# Designing a minibinder for an Arf-GAP domain-containing protein

The target is an Arf-GAP domain-containing protein from a bony vertebrate, possibly represented here by a single domain.

Target sequence: SAAEPYKVLSRTVQRLPGNDVCCDCGSSEPTWLSTNLGILTCIECSGIHREMGVHISRIQSLELDKLGTSELLLAKNVGNNTNAIISFFMAESIVYI

Its site combines largely hydrophobic helical surfaces with neighboring loops and a little strand. The 63-residue binder meets it with two helices.

Starting binder: NAEKKRKLIYLKVKMILLFQRYQAAQARRRRNGEESPEAIAEEEEIMRQMMEIIREYRRVARQ

In silico complex, binder last:
């Protein structure tokens, strides 16, 4: 099994600049991942993503769910910081909700 | 309030998805090397939709 490499990759993703706080509210230690959006959220905001439905945001736990390498690599390559252009369109600066 | 927070998160998520579509449209146009009216119109329509989301996001945020 490759379970230990997945844990290393998961921690690497969480330590990337911007990924150390929830994409939505800015709280520390975001342990939930939207696998289609490539962003990390806290548990409270993950619940809101889950309410939207899997077609909009497919939310999974970095700690509780089995995540594939492809899902983690997307989060590594996209991450919360890729939203800088989004933040420019939304508010001209990063706005935490 | 919780309802406002849900609306703001939803609008942000819609923006992320729409921006992904915009980037894909730009990549197709660059790959094809074309300035066809249809390709330009597609990108302009996506931009219009993104601007509408920004306006709605700001309206909700002010409540």
């Amino acid at each position: 099994s490759a379970a230990e490499p997945y844990k290393v990759l998961s921690r690497t993703v969480q330590r990337l600049p911007g990924n150390d706080v929830c994409c939505d509210c800015g709280s520390s230690e975001p342990t939930w991942l939207s696998t289609n959006l490539g962003i990390l959220t806290c548990i409270e905001c993950s619940g809101i993503h889950r309410e939207m439905g899997v077609h909009i945001s497919r939310i999974q736990s970095l700690e509780l769910d089995k995540l594939g390498t492809s899902e983690l690599l997307l989060a590594k390559n996209v991450g919360n910081n890729t939203n800088a252009i989004i933040s420019f369109f939304m508010a001209e600066s990063i706005v935490y909700i | 309030n919780a309802e406002k927070k849900r609306k703001l998160i939803y609008l942000k998520v819609k923006m992320i998805l729409l921006f992904q579509r915009y980037q894909a449209a730009q990549a197709r146009r660059r790959r094809n090397g074309e300035e066809s009216p249809e390709a330009i119109a597609e990108e302009e329509e996506i931009m219009r939709q993104m601007m509408e989301i920004i306006r709605e996001y700001r309206r909700v945020a002010r409540q």

Every mutation is in the binder. All structures and binding changes are computed predictions, not measurements.

## Mutant 1

Q20->Y + I54->N gives a predicted gain in affinity over the starting design. On helix 1, Q20 only grazes target N36 and L37, whereas tyrosine packs against target L37 and L74 and hydrogen-bonds to the L37 backbone. On helix 2, N54 keeps contact with target M90 but trades F89 packing for a hydrogen bond to the S93 backbone. Either mutation could be responsible, and both carry forward.

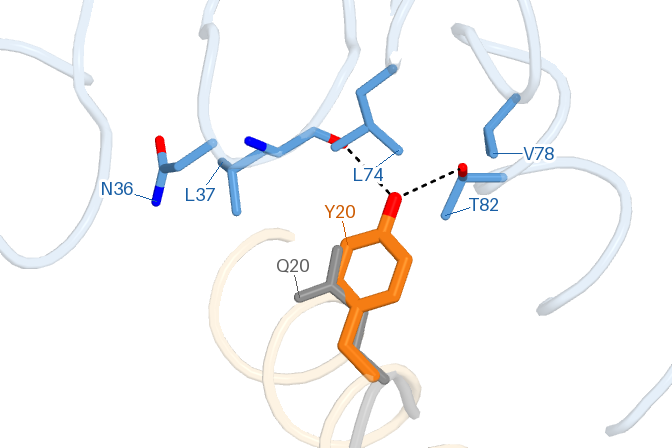
Q20->Y, with the old side chain gray, the new one orange, and target residues including L37 and L74 blue. The close-ups each come from a single predicted structure, whose polar contacts are dashed; the text goes by what most predictions agree on, which may be fewer bonds.

## Mutant 2

R55->A leaves predicted affinity essentially unchanged and is not kept. Neither side chain at this helix 2 position makes lasting contact with the target, which probably explains the tolerance.

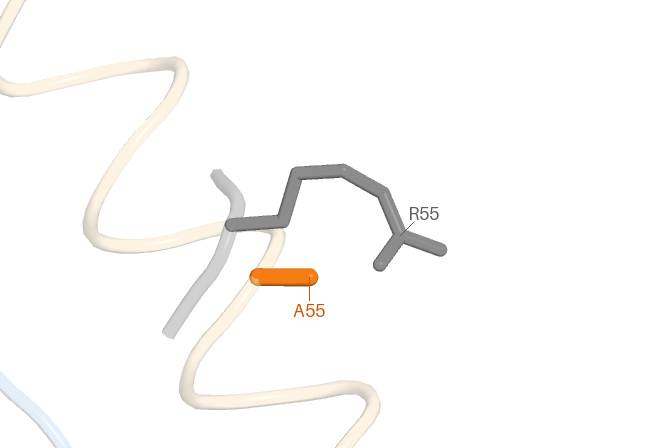
R55->A, with no target residue near enough to show.

## Mutant 3

I9->N is expected to reduce affinity sharply and is discarded. On helix 1, I9 nestles against target D24, C45, I48 and H49. A polar amide is probably a poor substitute for that hydrocarbon packing, although the mutant cannot be placed reliably on the target.

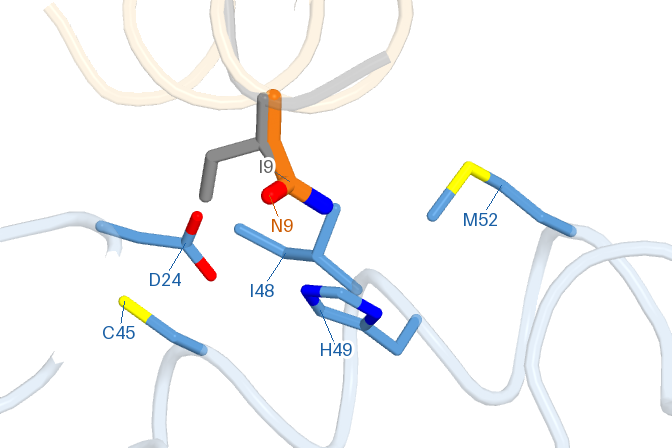
I9->N overlaid on the earlier pose, beside target C45, I48 and H49.

## Mutant 4

With M47->L, predicted affinity holds steady, and methionine stays. Leucine gives up a helix 2 contact with target F89, suggesting that this particular contact contributes little.

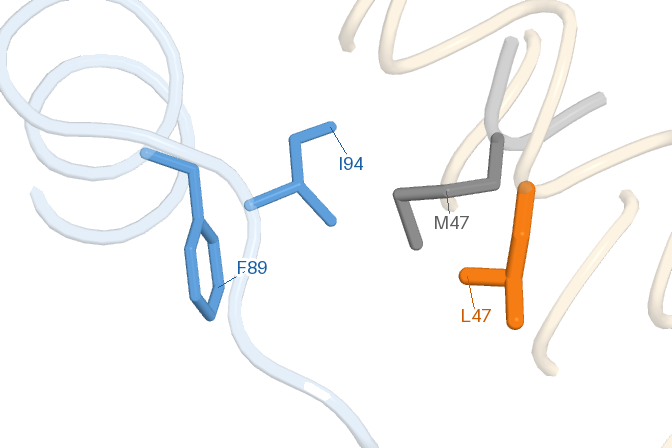
M47->L near target F89 and I94.

## Mutant 5

R6->A + Y20->Q + R58->Y has lower predicted affinity than the best design so far and is dropped. On helix 1, A6 scarcely reaches target I48, and Q20 loses the tyrosine's packing and its hydrogen bond to target L37. On helix 2, Y58 exchanges a hydrogen bond to target S93 for packing against M90 and I94. The losses plausibly outweigh the new contacts.

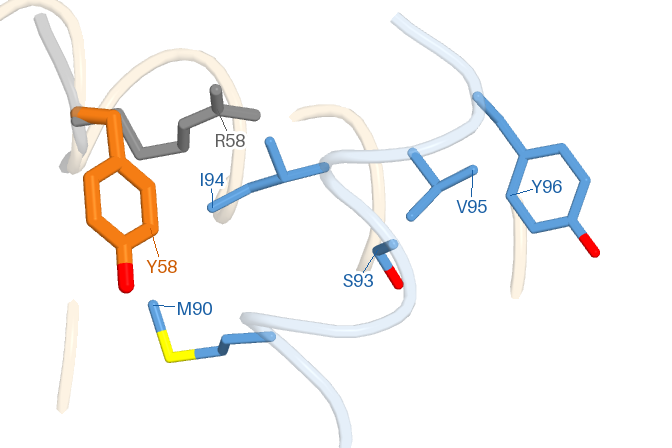
R58->Y beside target M90, S93 and I94.

## Mutant 6

F19->A + I46->V makes little difference to predicted affinity, and neither is adopted. Position 46 on helix 2 has no steady target contact either way. Removing the helix 1 ring sacrifices packing against target I85 and I86, so the contacts do not explain the neutral result.

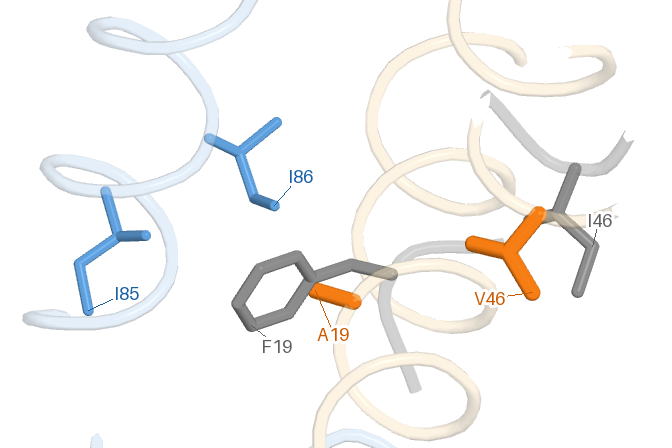
F19->A + I46->V with target I85 and I86.

## Mutant 7

I9->L + I16->V + N54->R is predicted to destabilize the complex greatly and is rejected. Beforehand, I9 fits against target C45, I48 and H49, I16 against target L37, I39 and I86, and N54 against target M90. Reshaping two hydrophobic helix 1 side chains may spoil the fit, as may the longer arginine, but the new pose is too uncertain to tell.

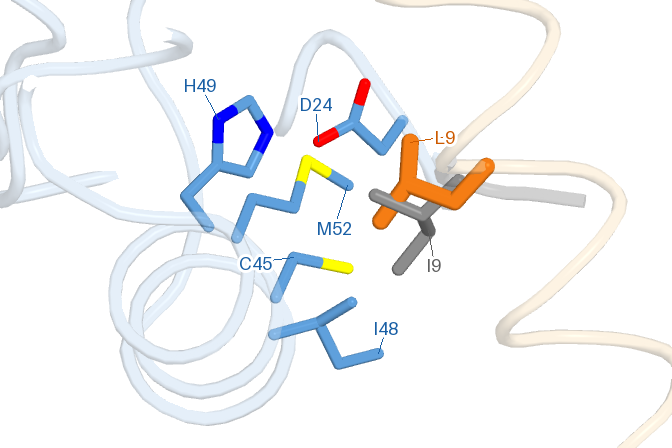
I9->L among target D24, C45, I48 and H49.

## Mutant 8

I9->L + L17->I + F19->L brings a large predicted loss and is set aside. The original helix 1 residues touch target I48, L37 and I86, respectively, and no dependable pose emerges for their replacements. Every mutant replacing I9 has fared badly, hinting that isoleucine's branching matters, though leucine is never tested alone.

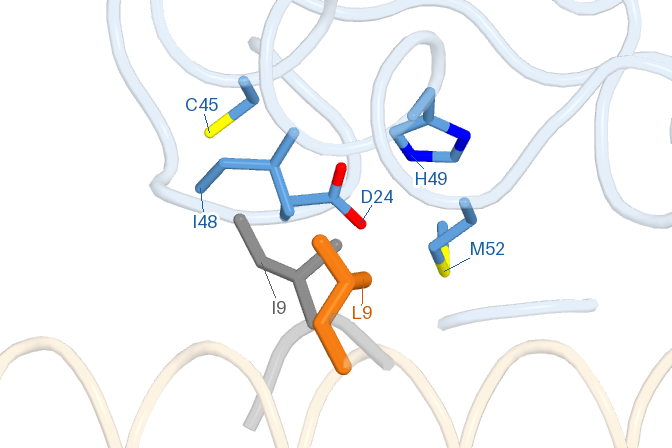
I9->L beside target I48, H49 and M52.

## Mutant 9

Predicted affinity is about the same with L17->T + R58->Q, so neither is retained. The smaller T17 only brushes target L37, while Q58 preserves arginine's hydrogen bond to the target S93 backbone. Full packing at position 17 seems dispensable here.

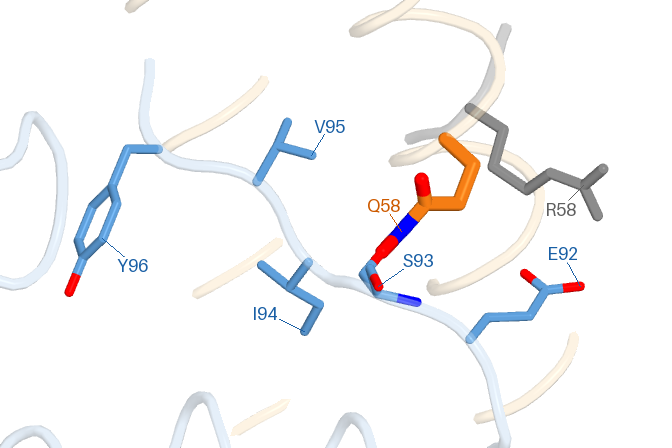
R58->Q near target E92, S93 and I94.

## Mutant 10

M15->L + E34->M + M50->K is expected to enhance affinity, and all three enter the best design so far. On helix 1, L15 retains packing against target I86 and M90. Loop position 34 still has no steady target contact. On helix 2, K50 lies against target F89 as methionine did and adds a hydrogen bond to its backbone, a dual role suited to lysine's hydrocarbon stem and amino tip.

Elsewhere, binder L18 gains contact with target F89, and binder R58 forms a salt bridge with target E92. No single mutation can be credited.

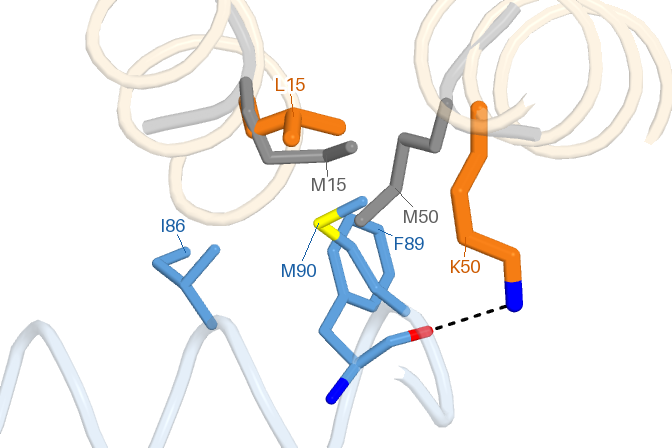
M15->L + M50->K with target I86, F89 and M90.

## Mutant 11

Predicted affinity decreases with L8->T + F19->M + N54->H, which is not kept. T8 loses target I97, M19 keeps target I85 and F89 but loses I86, and H54 hardly reaches target M90. Binder K12 also loses its salt bridge to target D24. These losses may add up.

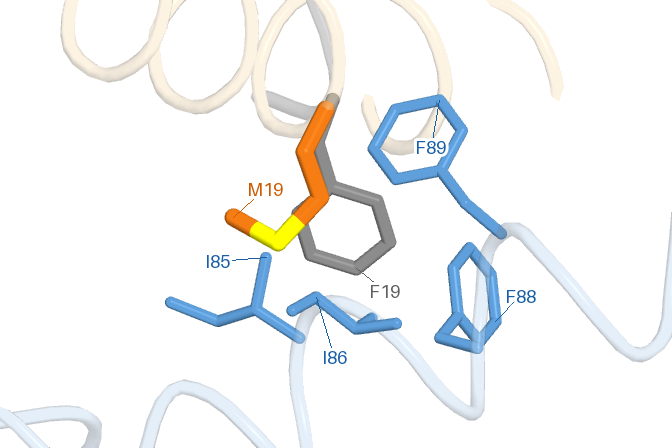
F19->M beside target I85, I86 and F89.

## Mutant 12

V13->S is predicted to stabilize the complex and carries forward. On helix 1, valine packs against target L37 and M52, whereas serine only skims them, along with H49 and I56. Meanwhile, binder Y10 gains target I56 and binder I16 regains target I39. The smaller side chain may let its neighbors settle more snugly.

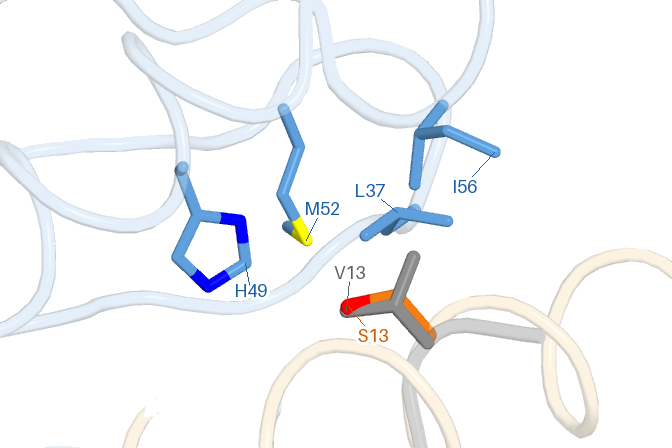
V13->S among target L37, H49, M52 and I56.

## Mutant 13

For S13->L + N54->Y + R58->H, predicted affinity is lower, and the best design so far stands. L13 packs against target L37, H49 and I56, but binder I9 loses target C45 and H49, possibly through crowding. Y54 and H58 both hydrogen-bond to target E92, yet the earlier E92 salt bridge and the hydrogen bond to target M90 disappear.

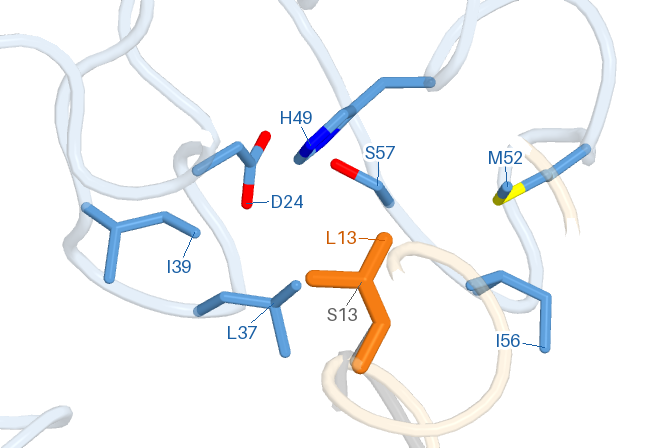
S13->L beside target L37, H49 and I56.

## Mutant 14

L15->K + Y20->F + Y57->L produces a predicted loss and is discarded. K15 brings charge to a hydrophobic patch and loses target I86. F20 still packs but lacks a hydroxyl to bond with the target L37 backbone. On helix 2, L57 gives up target M90 and I94. Any of these could contribute.

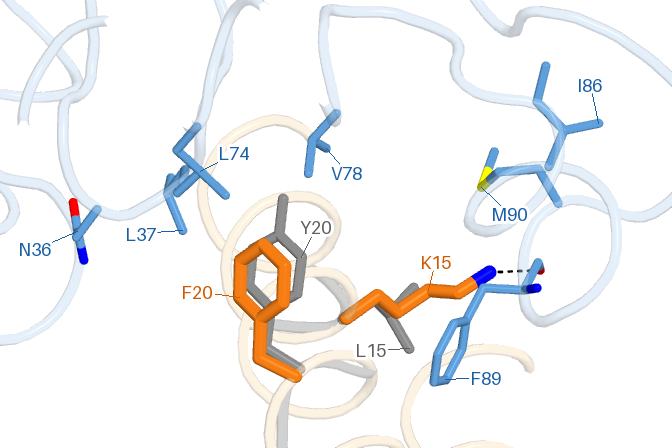
Y20->F + L15->K with target L37, L74, I86 and M90.

## Mutant 15

Y10->G + Y57->R is roughly neutral for predicted affinity and is not adopted. On helix 1, G10 loses target I56 and most contact with M52, while on helix 2, R57 keeps target M90 but not I94. Binder S13 now packs against target M52, perhaps compensating in part.

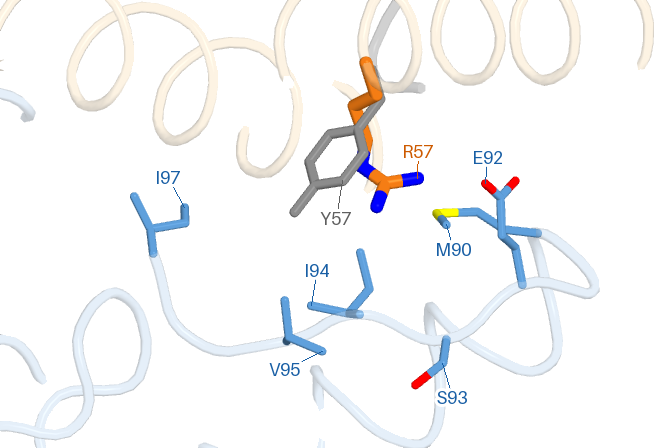
Y57->R near target M90 and I94.

## Mutant 16

With K12->E + S13->H + R58->M, predicted affinity decreases steeply, and the mutant is rejected. K12 on helix 1 forms a salt bridge with target D24 and hydrogen bonds with target N83 and the C23 backbone. Glutamate may repel D24, histidine may crowd position 13, and methionine cannot form the salt bridge to target E92. Without a trustworthy pose, these remain inferences.

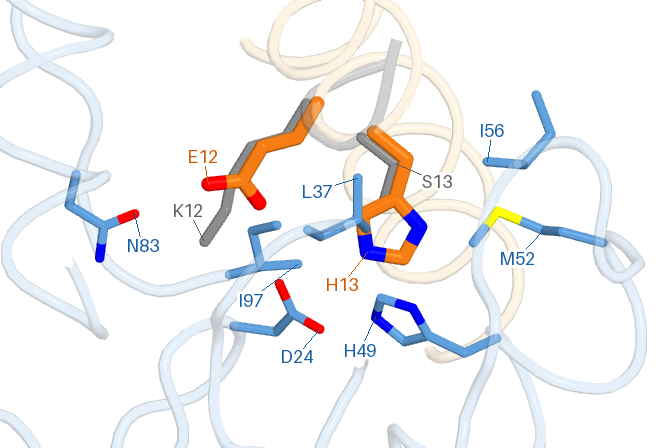
K12->E + S13->H overlaid on the earlier pose, near target D24, H49 and N83.

## What the target wants

The best design overall is mutant 12, carrying V13->S + M15->L + Q20->Y + E34->M + M50->K + I54->N. Its interface is modelled confidently, and its predicted affinity is far higher than the starting design's.

Final binder: NAEKKRKLIYLKSKLILLFYRYQAAQARRRRNGMESPEAIAEEEEIMRQKMEINREYRRVARQ

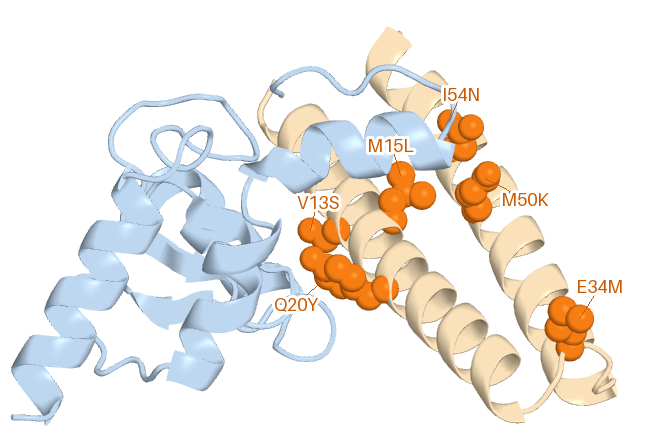
The final complex, with the target pale blue, the binder pale orange, and side chains changed from the start as orange spheres.

The predictions favor a largely hydrophobic face on binder helix 1. The clearest preference is isoleucine at 9, against target C45, I48 and H49. Aliphatic residues at binder positions 8, 15 and 16 extend the packing, while position 13 does best with a small serine.

The favored polar contacts rest on evidence from combined mutations. Binder K12 pairs with target D24, and binder Y20 both packs and hydrogen-bonds at target L37. On helix 2, K50 and N54 donate hydrogen bonds to the target backbone at F89 and M90, and R58 pairs with target E92. Binder positions 10, 47 and 55 appear more forgiving.

The predictions argue against replacing I9 and, more tentatively, against negative charge at 12, bulk at 13, charge at 15 and losing the tyrosine at 20.